# Interface substitutions in a minibinder against a CRM domain-containing protein

The binder covered an exposed strand edge of a CRM domain-containing protein from a Gammaproteobacteria bacterium. On one side of this edge lay a hydrophobic patch bordered by a lysine, and on the other a helix bearing several charged side chains.

Target sequence: MHLSNADKKRFRTIGHKLNPVVIIAQKGLTENIRKEIERALTKQEVIKIKLITCSREDKKAMTEFICGKFGAQCIQSIGHMILLYRSSQKAEPRSS

Starting binder, 88 residues: SEEEEFARRVFEKIAEAAEKAAEEATSINDLQKRVSDAAEKILEAALKEGPSIGFLIRLRQVGDELVLTMATADGKLERVIRLRLRNQ

Structure prediction before any mutation:
């Protein structure tokens, strides 16, 4: 799903009230970190993550890598915080 | 190991800050913000000072509690703390 600019603004407003789901302080994505991000995006379309890195360049690179890896869009990036969106397709409804 | 001891000291610093936040916070959202901000500062310092290890912090509201999970990124060490506000 492609987000319009209006949708991005709406999600940024919702995101302002969100607290971070995950706080990461490292140089790359370990398996443990990757699993936590995937779990969070599976449960919610919009999540807030704090990425604590040694430099702005590292934060930018990590953000781009995460977005590519998980098929997510970064809809806001401020300080150590990023707000990620991924469309929630009904991959596994629990209706058994 | 020295990495494990360093990680435990980081977890303890975050735990102490989280307990202080629980004494001061006015809502569960305020508590989560205070804990998140404190953890950010502590982790920033840890990245500069010590061994090059990664950390994963998860914050989740469960009923009247904030559940704080602190782990090393490799999953070797994990600590879970439950925090409650003073009566609201």
């Amino acid at each position: 799903m492609h987000l319009s600019n209006a949708d991005k603004k709406r999600f940024r407003t919702i995101g302002h009230k969100l607290n971070p789901v995950v706080i990461i302080a490292q140089k790359g994505l370990t398996e443990n970190i990757r699993k936590e991000i995937e779990r969070a995006l599976t449960k919610q379309e919009v999540i807030k993550i704090k990425l604590i890195t040694c430099s702005r360049e590292d934060k930018k690179a990590m953000t781009e890598f995460i977005c590519g890896k998980f098929g997510a869009q970064c809809i806001q990036s401020i300080g150590h915080m990023i707000l990620l969106y991924r469309s929630s397709q009904k991959a596994e409804p629990r209706s058994s | 190991s020295e990495e494990e001891e360093f990680a435990r000291r980081v977890f303890e610093k975050i735990a102490e800050a989280a307990e202080k936040a629980a004494e001061e916070a006015t809502s569960i959202n305020d508590l989560q913000k205070r804990v998140s901000d404190a953890a950010e500062k502590i982790l920033e310092a840890a990245l500069k000072e010590g061994p090059s290890i990664g950390f994963l912090i998860r914050l989740r509201q469960v009923g009247d509690e904030l559940v704080l999970t602190m782990a090393t990124a490799d999953g070797k060490l994990e600590r879970v703390i439950r925090l409650r506000l003073r009566n609201q």

In the starting model, binder strand 1 paired with the edge through backbone hydrogen bonds from F55, I57 and L59 to target A25, I23 and V21. Binder helix 2 lay across target K50, I52 and H80, while binder L56 and R58 faced the target helix. All structures and binding outcomes here came from prediction, and none was measured. Each round began from the current lead, the best design up to that point, and was compared with it.

## The paired strand

In round 1, with L43W/I57M introduced, the predicted affinity of the binder for the target fell sharply. Binder L43 had rested against target A25 and I52, and binder I57 against target I23. The variant could not be placed reliably, possibly because the new side chains did not fit, although neither substitution was tested alone.

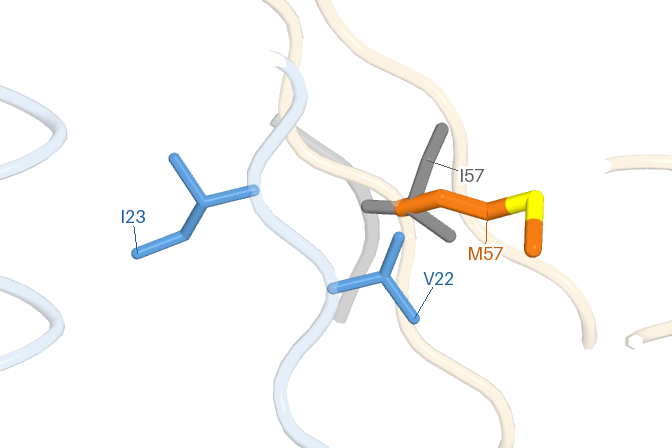
Binder I57M beside target V22 and I23, with the old side chain gray, the new one orange and target residues blue. The close-ups each come from a single predicted structure, whose polar contacts are dashed; the text goes by what most predictions agree on, which may be fewer bonds.

Predicted affinity for the I57V/L59F variant went up in round 2. Both positions kept their backbone hydrogen bonds, but side-chain contact with target I23 passed from binder position 57 to F59, and binder L56 lost contact with target E36. The aromatic ring may have covered I23 better alongside the smaller valine. This variant became the current lead.

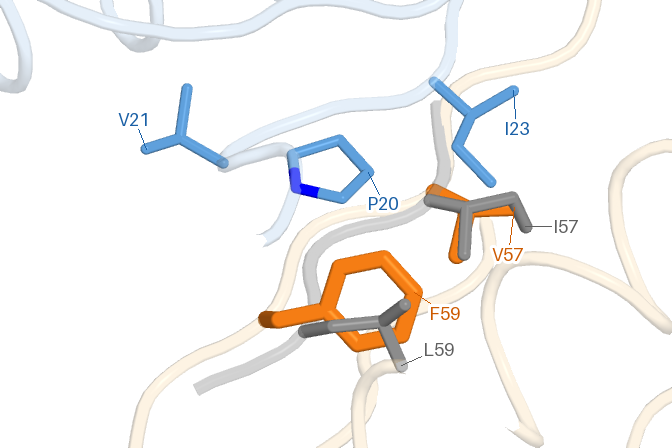
Binder I57V/L59F with target P20, V21 and I23.

## The loops and flanking positions

The computed binding call for I53V/R60Q/G75L in round 3 was essentially no change. Binder V53 stayed at the fringe, Q60 removed a positive charge near target R39, and L75 settled against target N32. These plausible adjustments brought no net benefit and were not kept.

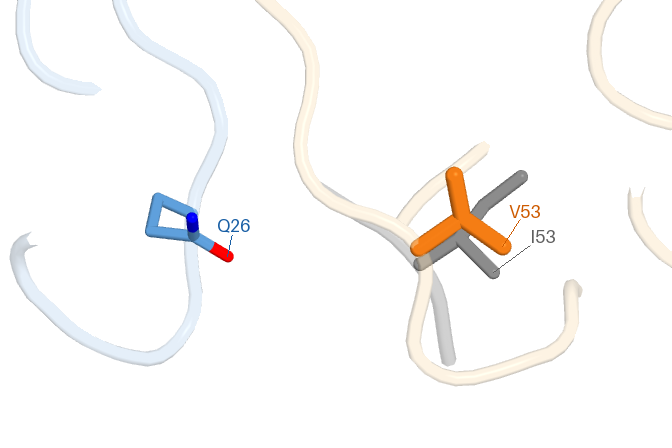
Binder I53V near target Q26.

With S36E/I53V/L56F introduced in round 4, predicted affinity fell. Binder position 36 exchanged its hydrogen bond to target K50 for a salt bridge and reached target I23. Binder F56 kept target I33 but traded V22 and N32 for I24 and E36, and binder N29 lost its backbone hydrogen bond to target N19. The larger side chains may have shifted the fit.

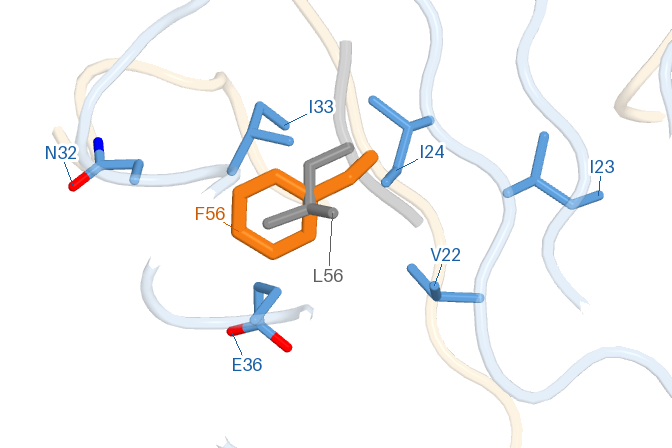
Binder L56F among target V22, I23, I24, N32, I33 and E36.

Predicted affinity for the N29T/G54H variant went down steeply in round 5. Binder T29 preserved the backbone bond to target N19, H54 made fuller contact with target Q26, and S36 gained a backbone bond to target K50. The contacts did not explain the loss, though the loop may have needed glycine's backbone freedom.

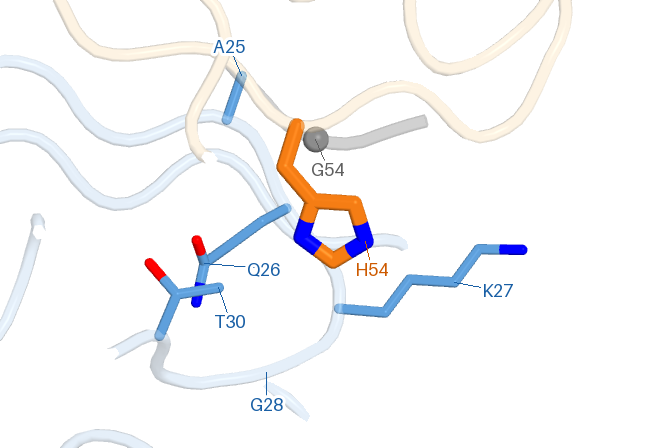
Binder G54H beside target A25, Q26, K27, G28 and T30.

## Helix 2 and the target sheet

In round 6, the modelled binding call for D37E/E40K was a large loss. Binder E37 maintained a salt bridge with target K50. Binder K40 still lay against target K50, I52 and H80, but the salt bridge from this position was gone. Placing one lysine beside another was the likelier cause, and new contacts elsewhere did not compensate.

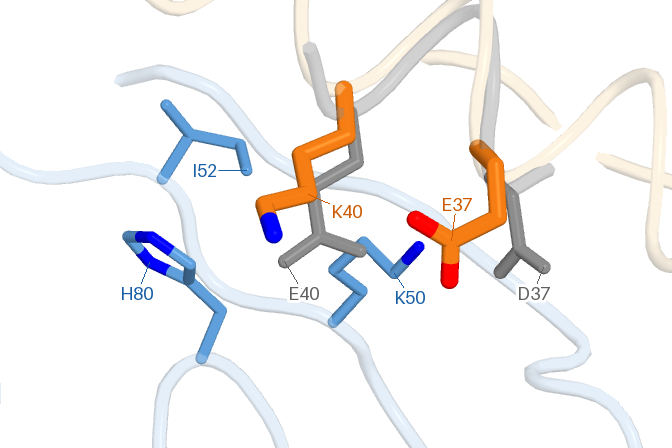
Binder D37E/E40K with target K50, I52 and H80.

With E44R/I53V/A73M introduced in round 7, expected affinity fell. Binder R44 touched target I52 and H80 but lacked the glutamate's hydrogen bond to H80. The backbone bond at binder position 73 moved from target T30 to N32, and the methionine met target N32 and I33 while binder L56 lost I33. The new packing apparently did not repay what it displaced.

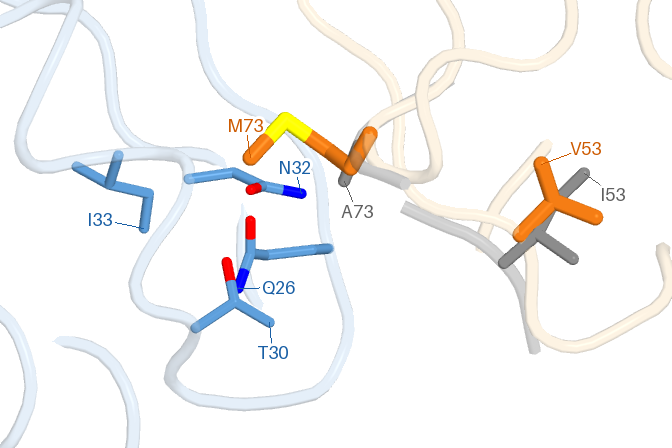
Binder A73M and I53V with target Q26, T30, N32 and I33.

Predicted affinity for the E40S/F59I variant dropped far in round 8. Binder S40 hydrogen-bonded to target K50, but offered no charge and no longer reached I52 or H80. Binder I59 only grazed target V21 and I23, losing the backbone pairing, and binder Q32 lost its bond to target P20. Both helix and strand gave up contacts, so either substitution could have been responsible.

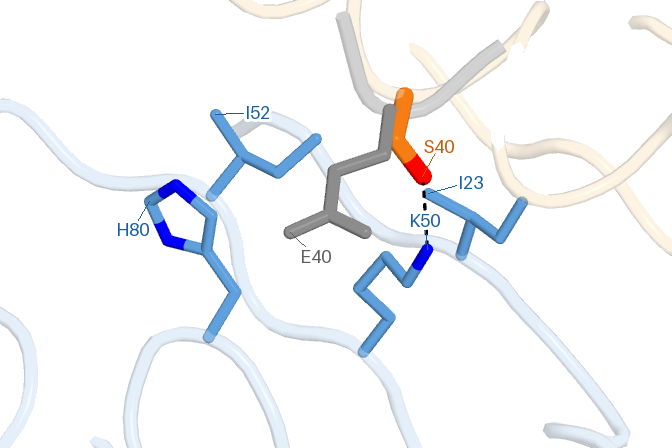
Binder E40S with target I23, K50, I52 and H80.

The computed call for L47W/F55M/V57H in round 9 was a heavy loss of binding. Binder L47 had nestled among target A25, Q26, I52, T53 and C54, while binder F55 and V57 paired with the target strand. No dependable complex emerged. Crowding by tryptophan or burial of a polar histidine could each have disrupted the fit.

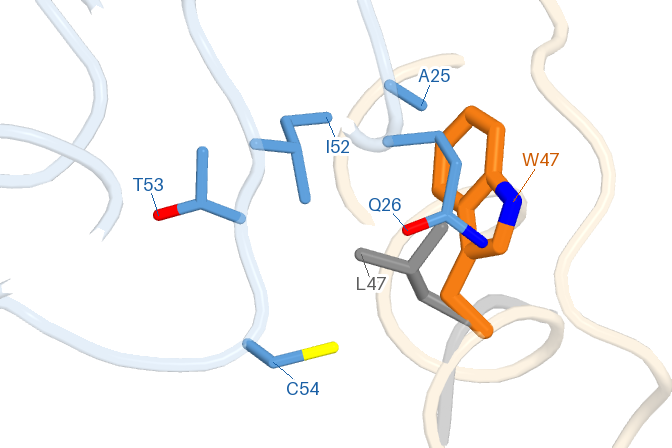
Binder L47W, with the variant laid onto the earlier design's pose, among target A25, Q26, I52, T53 and C54.

## The rim and outer surface

With K33R/G50M/R60E introduced in round 10, predicted affinity rose. Binder R60 had sat near the like-charged target R39, whereas E60 lightly touched target K43. Binder R33 lost the lysine's backbone bond to target N19, and M50, like the glycine, made no lasting contact. Elsewhere, binder L56 and A73 gained contact with target E36 and I33, respectively, and binder T72 formed a backbone bond to target N32.

An acid may have suited this basic rim, since merely neutralizing position 60 had brought no gain in round 3, but neither round isolated the position. All three substitutions passed into the current lead.

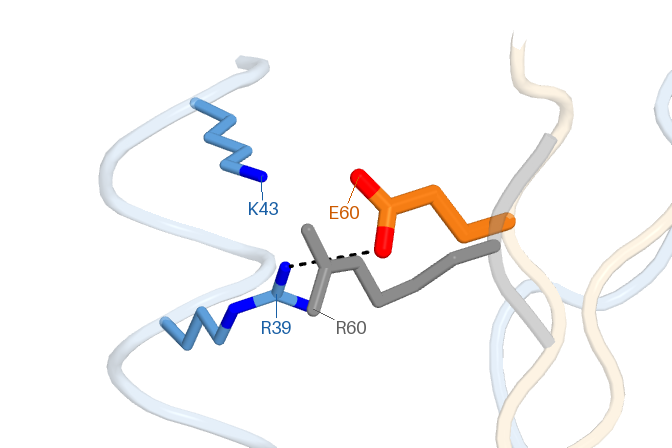
Binder R60E near target R39 and K43.

Predicted affinity for the R8N/K13Q variant stayed about the same in round 11. Both positions lay on binder helix 1 and had no persistent target contact before or after, consistent with a neutral result. The pair was not retained.

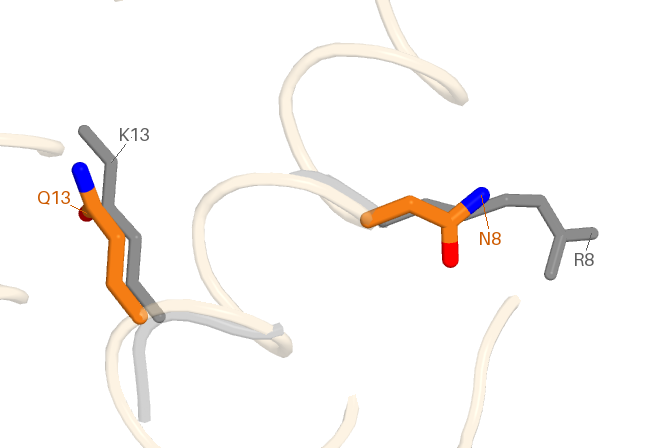
Binder R8N/K13Q, with no target residue close enough to be drawn.

## The helices and strands

In round 12, the modelled binding call for E44P/I81L was a loss. Binder P44 still touched target I52, and position 81 on strand 3 remained outside the interface. Nearby contacts rearranged: binder E40 lost target I52, L43 moved from target I23 to I52, and L47 gained target A25 and Q26. Proline, which lacks a backbone amide hydrogen, may have distorted helix 2.

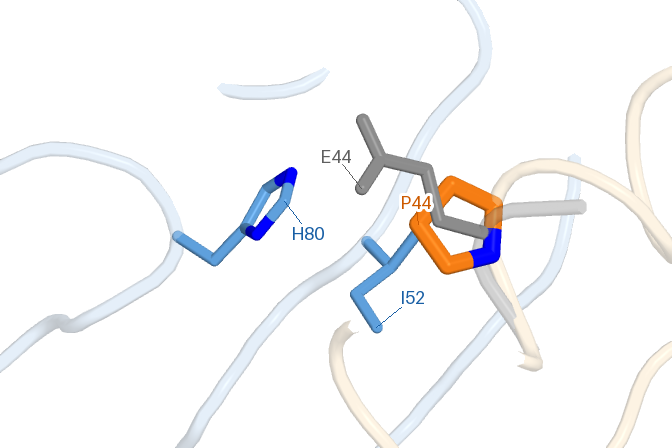
Binder E44P beside target I52 and H80.

With Q32V/P51F/V57W introduced in round 13, predicted affinity fell steeply. Binder Q32 had contacted target N19 and hydrogen-bonded to the P20 backbone, which a valine side chain cannot do, and binder P51 had only brushed target C54. The variant had no trustworthy bound arrangement. As in rounds 1 and 9, this accompanied a longer or bulkier residue at binder position 57, suggesting limited room there.

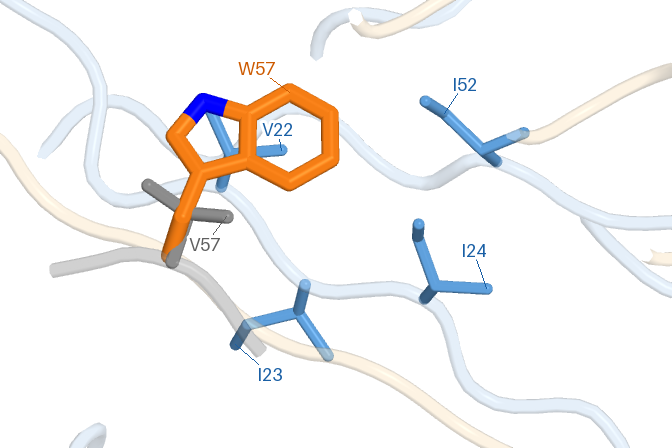
Binder V57W with target V22, I23, I24 and I52.

Predicted affinity for the K13Q/A17E variant held roughly steady in round 14. Neither the old nor the new residues on binder helix 1 engaged the target, so the shift in charge was probably too remote to matter. The current lead was unchanged.

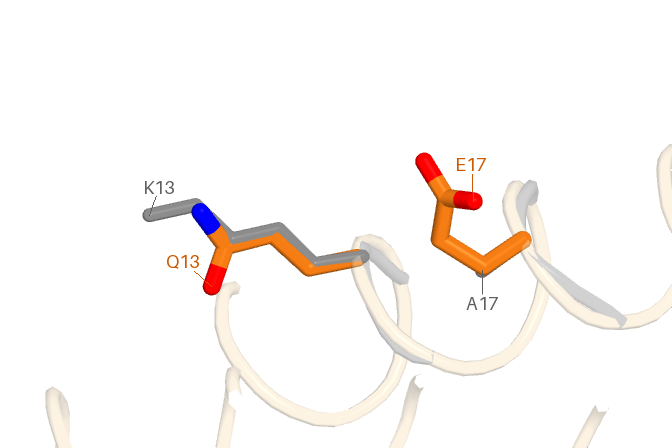
Binder K13Q/A17E, with no target residue near enough to be shown.

## The salt bridges

The computed binding call for D37N/E40K/A73K in round 15 was a large loss. Both salt bridges to target K50 disappeared, with binder N37 scarcely reaching it, although K40 preserved the packing against target K50, I52 and H80. Binder K73 kept the backbone bond to target T30 but leaned on Q26 and T30 instead of I33. Together with rounds 6 and 8, this pointed to a need for negative charge at binder position 40.

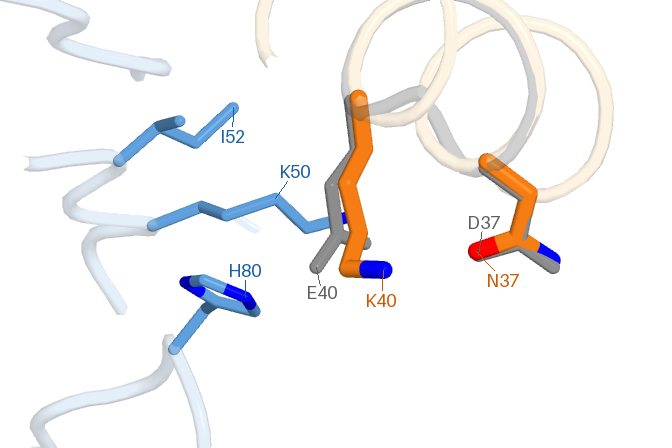
Binder D37N and E40K with target K50, I52 and H80.

With R58V/G75T introduced in round 16, predicted affinity fell. Binder V58 still touched target E36 but could not form the arginine's salt bridge, and T75 lost the glycine's faint contact with target N32. Binder L43, L56 and T72 also lost contacts. The bridge may have been worth more than relief from the nearby positive charge of target R39.

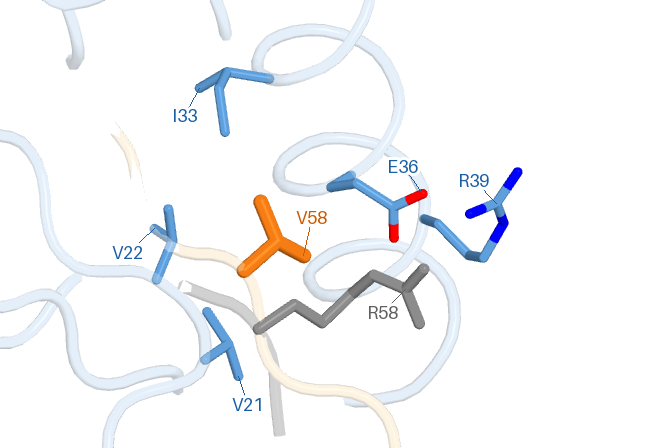
Binder R58V with target V21, V22, I33, E36 and R39.

## The whole interface

The best design was the round 10 lead, carrying K33R/G50M/I57V/L59F/R60E. Its predicted binding was far better than that of the starting design, and its interface was modelled with confidence.

Final sequence: SEEEEFARRVFEKIAEAAEKAAEEATSINDLQRRVSDAAEKILEAALKEMPSIGFLVRFEQVGDELVLTMATADGKLERVIRLRLRNQ

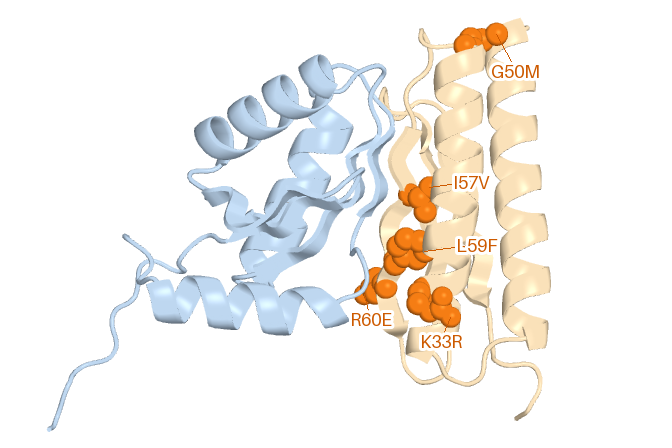
The final complex, with the target pale blue, the binder pale orange and side chains that differ from the start as orange spheres.

The predictions favored a binder strand paired with target V21, I23 and A25 through positions 59, 57 and 55, with a compact valine at 57 alongside a phenylalanine at 59. On helix 2, they favored acidic D37 and especially E40 facing target K50, aliphatic L43 and L47 over the hydrophobic patch, E44 near target I52, and Q32 bonding to the target backbone. Toward the target helix, they favored binder L56 against I33, binder R58 paired with E36, and possibly an acid at position 60 near target R39 and K43.

They disfavored variants with lysine or serine at binder position 40, tryptophan at 43 or 47, long or bulky residues at 57, proline or arginine at 44, histidine at 54, or valine at 58. The helix 1 substitutions made little difference. Because substitutions always came in groups, each single-position preference remained an inference.